# Side-chain replacements in a minibinder against PqiC

The binder covered a surface of strands, loops and a short stretch of helix on PqiC, an intermembrane transport lipoprotein of Escherichia coli. All structures and binding effects described here were computed, and none was measured experimentally.

Target sequence: CSSGEINKNYYQLPVVQSGTQSTASQGNRLLWVEQVTVPDYLAGNGVVYQTSDVKYVIANNNLWASPLDQQLRNTLVANLSTQLPGWVVASQPLGSAQDTLNVTVTEFNGRYDGKVIVSGEWLLNHQGQLIKRPFRLEGVQTQDGYDEMVKVLAGVWSQEAASIAQEIKRLP

Starting minibinder, 67 residues: SREAAREYFRYVFGNSSAEEIERILERNGHVFPEEILEELGLRSPEEAREALREYLREARERERRRQ

Computed backbone of the complex, before any changes:
């Protein structure tokens, strides 16, 4: 393509349903999703594509419609709410008896080999007990383009949300 | 250009086996972002895929010679 006017695309992560859905989110158990943080290279506007072990391209014309960390937190809250019956899950503080979840994302990008990567770690404070788990998940793109990349990223993020929910369900 | 694409593929896939490259092509989901296509002077993802197939054929030939 020659240089010229190029249309910009703005992306929001869809909420992807994973497994069983709750019809209502009610109960005495409280979970505050306090922060989802991203590193600087993900904090800009452009969707990120990895070209080598150490090099990334940040898209000029395919942009996050709102800050990625906010999108990740909002979609995580939505996914956890549907998967944790008997819990109230929110992005704001809920009270003194609440559990808290903090997630540090380190990778959230497409890759030169046709995969997407979602990695990081989460830290749950459950009634004073700290539980920390790393994650590194992959998805595979089966179509070219940023539309498909964003959809696969959202699906993998939903899988991580489901994994977190399963750990929370096991708590006493 | 095709020459720029060959250099790019050597950089990206230089440590990859021909079999790994073939699997990437078979998935039909190898992403060629517009920024890379523009940098390489290629018009479409399909042109980029064709260049990668050429690179794959060369990689296979190199592997045969080393046996």
């Amino acid at each position: 393509c020659s240089s010229g006017e190029i249309n910009k695309n703005y992306y929001q992560l869809p909420v992807v349903q994973s497994g069983t859905q709750s019809t209502a989110s009610q109960g005495n158990r409280l979970l505050w999703v306090e922060q989802v943080t991203v590193p600087d290279y993900l904090a800009g506007n452009g969707v990120v594509y990895q070209t080598s072990d150490v090099k990334y391209v940040i898209a000029n014309n395919n942009l996050w419609a709102s800050p990625l960390d906010q999108q990740l937190r909002n979609t995580l809250v939505a996914n956890l709410s549907t998967q944790l019956p008997g819990w109230v899950v929110a992005s704001q503080p809920l009270g003194s008896a609440q559990d808290t979840l903090n997630v540090t994302v380190t990778e959230f990008n497409g890759r030169y080999d046709g995969k997407v990567i979602v990695s990081g770690e989460w830290l749950l404070n459950h009634q004073g007990q700290l539980i920390k788990r790393p994650f590194r998940l992959e998805g595979v793109q089966t179509q070219d383009g940023y539309d498909e990349m964003v959809k696969v990223l959202a699906g993998v993020w939903s899988q991580e949300a489901a994994s977190i929910a399963q750990e929370i369900k096991r708590l006493p | 250009s095709r020459e720029a694409a060959r250099e790019y593929f050597r950089y990206v896939f230089g440590n990859s086996s021909a079999e790994e490259i073939e699997r990437i092509l078979e998935r039909n989901g190898h992403v060629f972002p517009e920024e890379i296509l523009e940098e390489l002077g290629l018009r479409s993802p399909e042109e980029a895929r064709e260049a990668l197939r050429e690179y794959l054929r060369e990689a296979r030939e190199r592997e045969r010679r080393r046996q």

Each trial was made from, and compared with, the best design so far, called the incumbent. Replaced positions always belong to the binder.

## The central loop and its flanking helices

Trial 1 replaced Y with E at position 11, G with S at 29, H with V at 30 and R with E at 43. Y11 had hydrogen-bonded to target S52 and H30 to the backbone of target Y112, while G29 grazed the target and R43 made no steady contact. Predicted affinity was essentially unchanged, and the starting design was retained. Both bonds disappeared, but S29 formed a backbone hydrogen bond with target G114, possibly compensating.

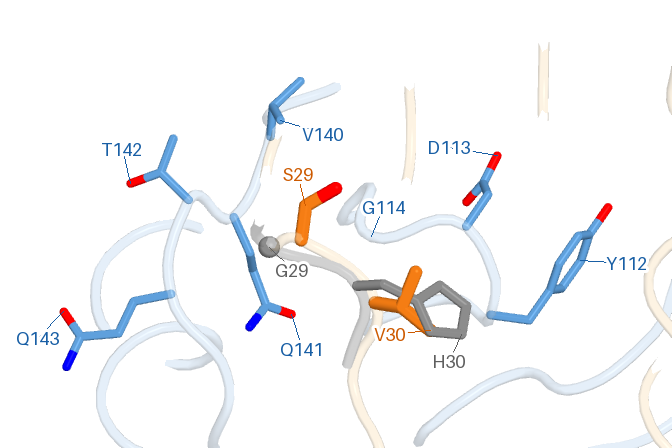
H to V at 30 and G to S at 29 near target Y112, G114 and Q141, with old side chains gray, new ones orange and target residues blue. Throughout, dashed lines are the polar contacts of just the one model drawn; a bond that most other predictions lack is treated as absent in the text.

Trial 2 combined G to Y at position 29, E to W at 35 and P to K at 45. G29 and P45 had brushed target D144, whereas E35 lay against target V57 and A59 and hydrogen-bonded to Y146 and the N60 backbone. The modelled interface deteriorated sharply. No reliable placement emerged, perhaps owing to crowding at 29 or loss of the glutamate's bonds.

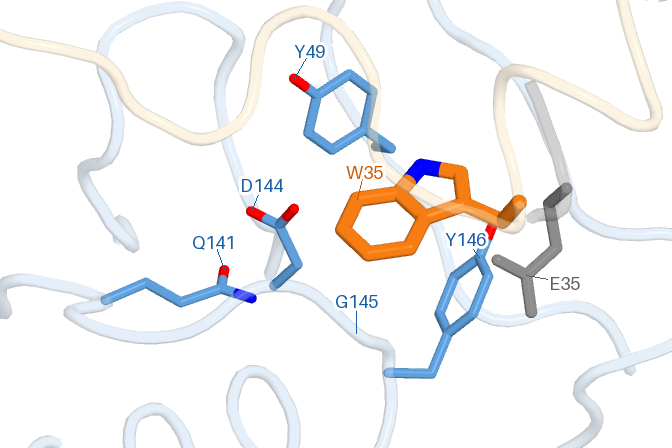
E to W at 35 near target Y49 and Y146, with the old binder superimposed on the new pose.

Trial 3 changed Y to T at position 8, G to L at 29 and R to W at 49. Y8 had grazed target T51, G29 had skimmed target G114, and R49 had formed a salt bridge with target D144. Predicted affinity was far lower. The binder's placement was uncertain, although a bulky residue at 29 was again a plausible cause.

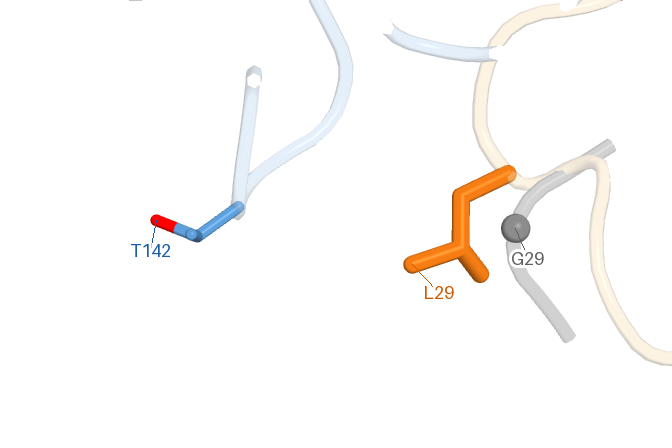
G to L at 29 near target T142, with the old binder overlaid on the new pose.

Trial 4 introduced Y to T at position 8, H to R at 30 and R to N at 49, where the old residues had reached target T51, Y112 and D144, respectively. The set was expected to reduce affinity. New contacts could not be assigned, but removing both the histidine ring and the salt bridge may have loosened the attachment.

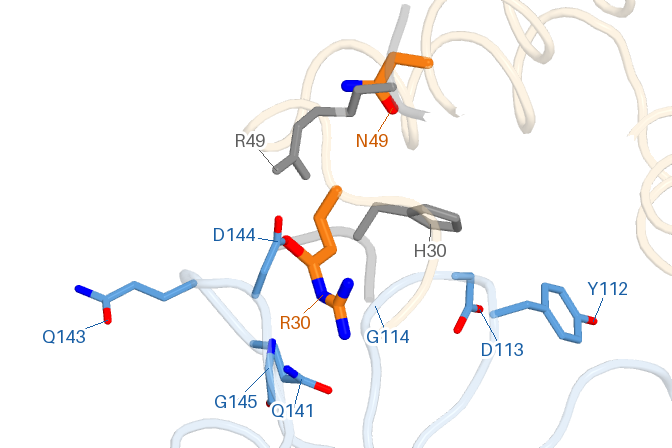
H to R at 30 and R to N at 49 near target Y112 and D144.

Trial 5 made Y to E at position 11, S to A at 16, I to V at 24 and R to L at 27. Y11 had bonded to target S52, S16 had no steady partner, and I24 rested on target D113. R27 had hydrogen-bonded to the D113 backbone and leaned on target V140. Predicted affinity was probably lower. The pose was unresolved, though leucine cannot supply arginine's side-chain hydrogen bond.

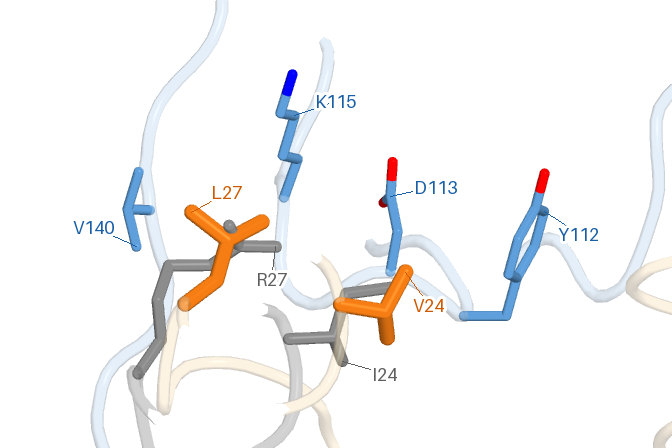
R to L at 27 and I to V at 24 near target D113 and V140.

## The surface around target Y49 and Y146

Trial 6 comprised R to M at position 6, I to L at 24, N to R at 28 and V to F at 31. R6 had no steady contact, while I24 met target D113, N28 grazed target T142 to D144, and V31 engaged target Y49. The modelled interface held level, so the replacements were dropped. L24 kept its contact, R28 bonded backbone to backbone with D144, and F31 added packing against target D144, G145, Y146 and M149. Binder R27 lost target V140, which may have offset these gains.

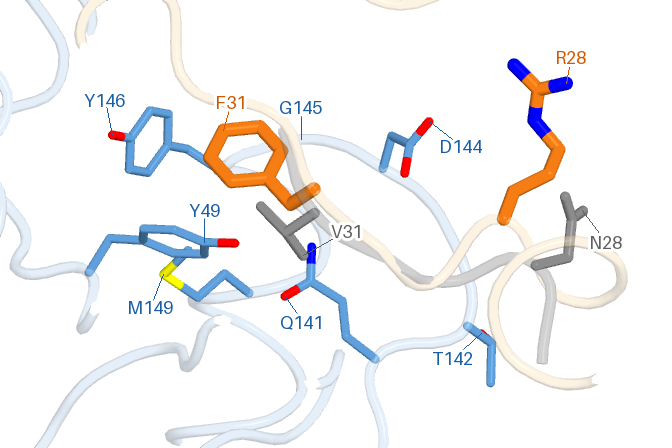
V to F at 31 and N to R at 28 near target Y49, D144, Y146 and M149.

Trial 7 changed I to L at position 24, G to S at 29, P to S at 33 and I to L at 36. I24 and G29 had adjoined target D113 and G114, P33 had rested on target Y49 and Y146, and I36 on target T51 and V57. Predicted affinity was lower. No dependable pose was found; serine may be a poor substitute for a rigid, nonpolar proline against aromatic rings.

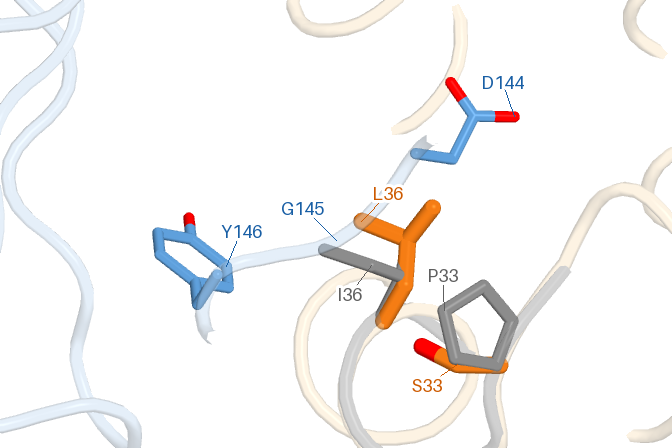
I to L at 36 and P to S at 33, with target D144, G145 and Y146 and the old binder superimposed on the new pose.

In trial 8, N became R at position 28, H became V at 30 and P became A at 45. N28 and P45 had lightly touched target D144, and H30 had engaged target Y112. Little change in affinity was expected. V30 lost Y112, while A45 packed against D144 and the loop backbone gained hydrogen bonds to target G114, Q141, Q143 and D144. Lost packing at target T51 and S52 may also have counted against those gains.

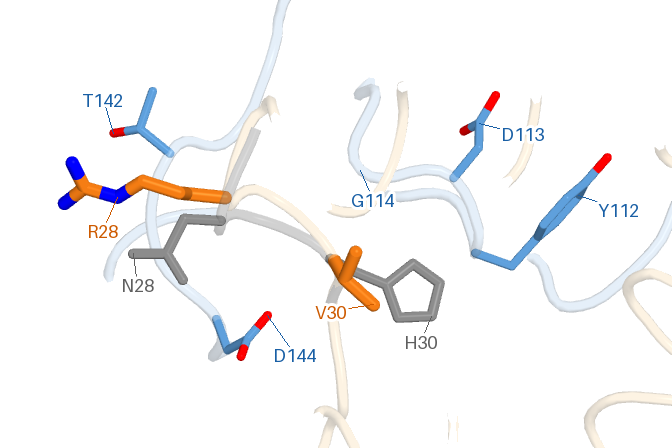
H to V at 30 and N to R at 28 near target Y112 and D144.

Trial 9 combined I to Y at position 24, G to S at 29 and R to Y at 49, whose former target partners included D113, G114 and D144, respectively. The modelled interface deteriorated greatly. Contacts were indeterminate, leaving bulk at 24 and lost charge at 49 as possible causes.

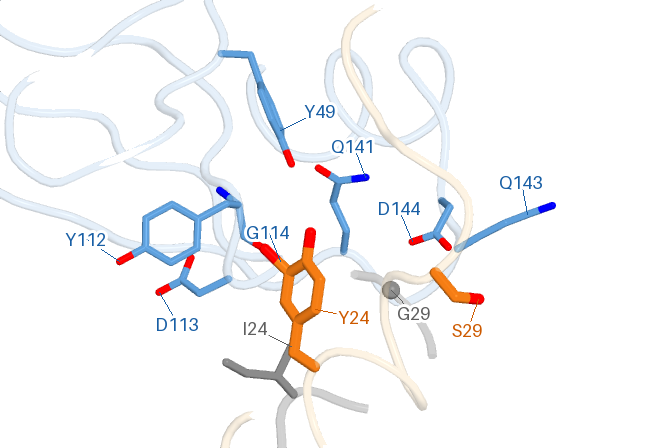
I to Y at 24 and G to S at 29 near target D113 and G114.

Trial 10 made G to S at position 29, H to F at 30 and V to I at 31. G29 had brushed target G114, H30 had lain on target Y112, and V31 on target Y49. Predicted affinity was higher, and this design became the incumbent. F30 settled against target Q141, D144, G145 and Y146, its backbone bonding to Y49, while S29 packed against G114 and I31 against target D113. Burial of the nonpolar ring may have outweighed the loss of binder R49's salt bridge.

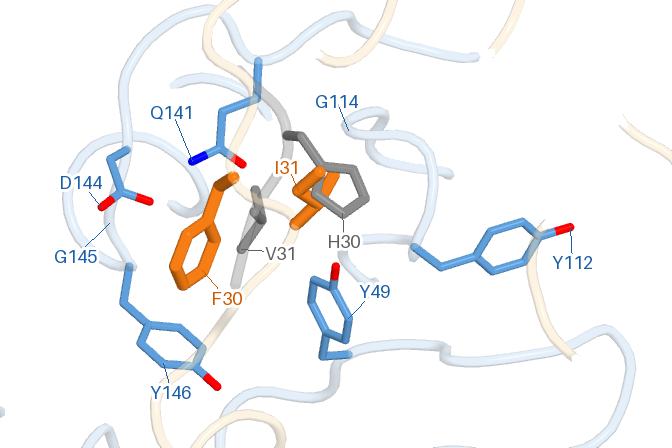
H to F at 30 and V to I at 31 near target Y49, Y112 and Y146.

## The rim at target Y112 and the adjoining core

Trial 11 replaced R with M at position 6, S with Y at 16, E with R at 50 and R with A at 66. None had contacted the target steadily. The modelled interface improved, and all four replacements were carried forward. Only Y16 reached the target, covering Y112, while binder F30 and E35 gained packing against target Y49 and Y146, respectively. The new aromatic contact plausibly helped, but was not tested alone.

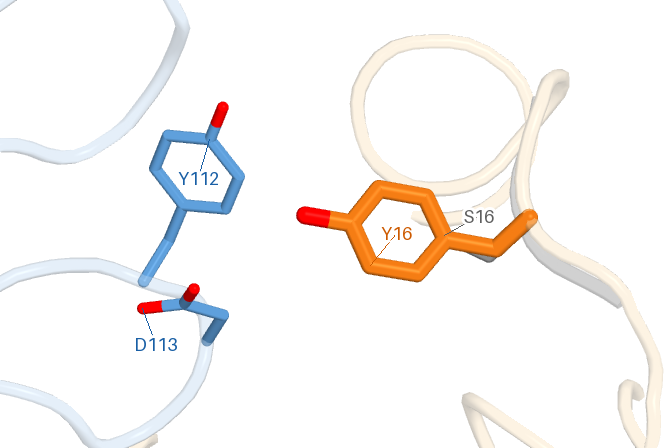
S to Y at 16 near target Y112 and D113.

Trial 12 introduced N to D at position 15, Y to L at 16, F to H at 30 and I to V at 31. N15 had lacked a steady partner, Y16 and I31 had met target Y112 and D113, and F30 had nestled among target Y49, Y146, M149 and their neighbours. Predicted affinity was much lower. Neither D15 nor L16 held a contact, H30 returned to Y112, and binder R27 lost its partners. V31 took over part of the phenylalanine's site, apparently without making up for these losses.

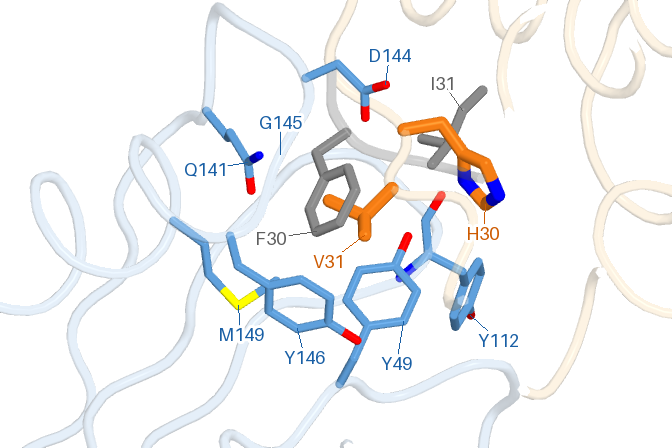
F to H at 30 and I to V at 31 near target Y49, Y112, Y146 and M149.

Trial 13 changed R to T at position 27, P to K at 33 and E to F at 35. R27 had contacted target D113 and V140, P33 target Y49 and Y146, and E35 target V57, A59 and Y146. The combination was expected to reduce affinity severely. The binder could not be placed reliably, perhaps because hydrogen bonds and proline packing were removed together.

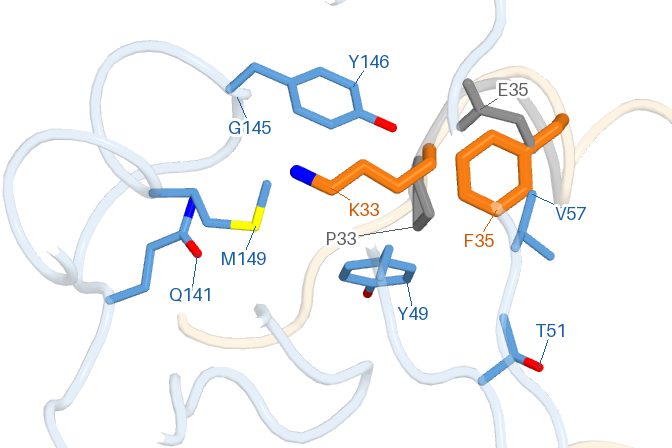
E to F at 35 and P to K at 33 near target Y49, V57 and Y146.

Trial 14 made N to R at positions 15 and 28 and I to L at 36. N15 had no steady contact, N28 had skimmed target T142 to D144, and I36 had rested on target T51. The modelled interface improved, and the replacements were kept. The new residues behaved much like the old. Binder V12 gained target S52 while binder I31 and E35 lost some packing, so the contacts did not explain the gain.

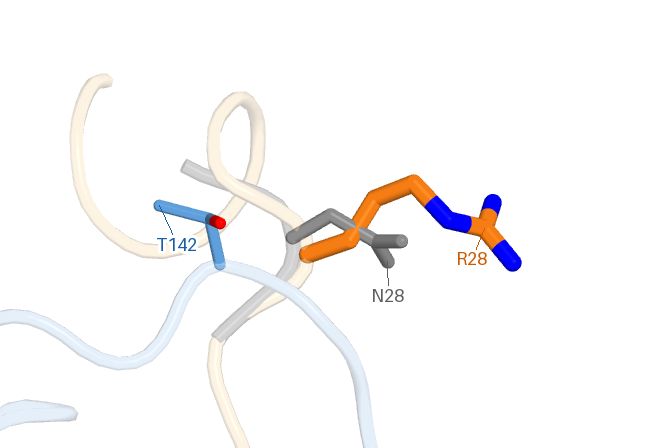
N to R at 28 near target T142.

## The interface as a whole

The best design came from trial 14 and also carried the replacements of trials 10 and 11. Its predicted affinity was far higher than that of the start.

Final sequence: SREAAMEYFRYVFGRYSAEEIERILERRSFIFPEELLEELGLRSPEEARRALREYLREARERERRAQ

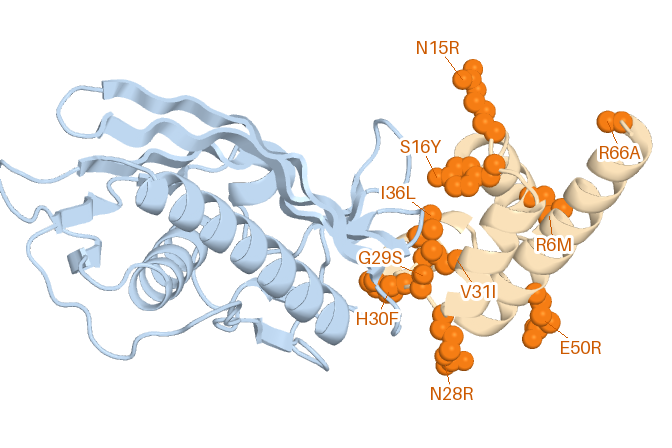
The final complex, with the target pale blue, the binder pale orange and side chains differing from the start as orange spheres.

The predictions favored phenylalanine at binder position 30 and proline at 33 against target Y49 and Y146, with a small residue at 29 beside target G114. They also favored glutamate at 35, bonding to target N60 and Y146, arginine at 27 against target V140, and tyrosine at 16 near target Y112 and D113. Aliphatic side chains at 24 and 36 covered target D113 and T51. Designs with bulk at 29, or without R27, P33, E35 or R49, fared poorly or probably so, although R49's salt bridge itself appeared dispensable. Because replacements always came in groups, each preference remained an inference.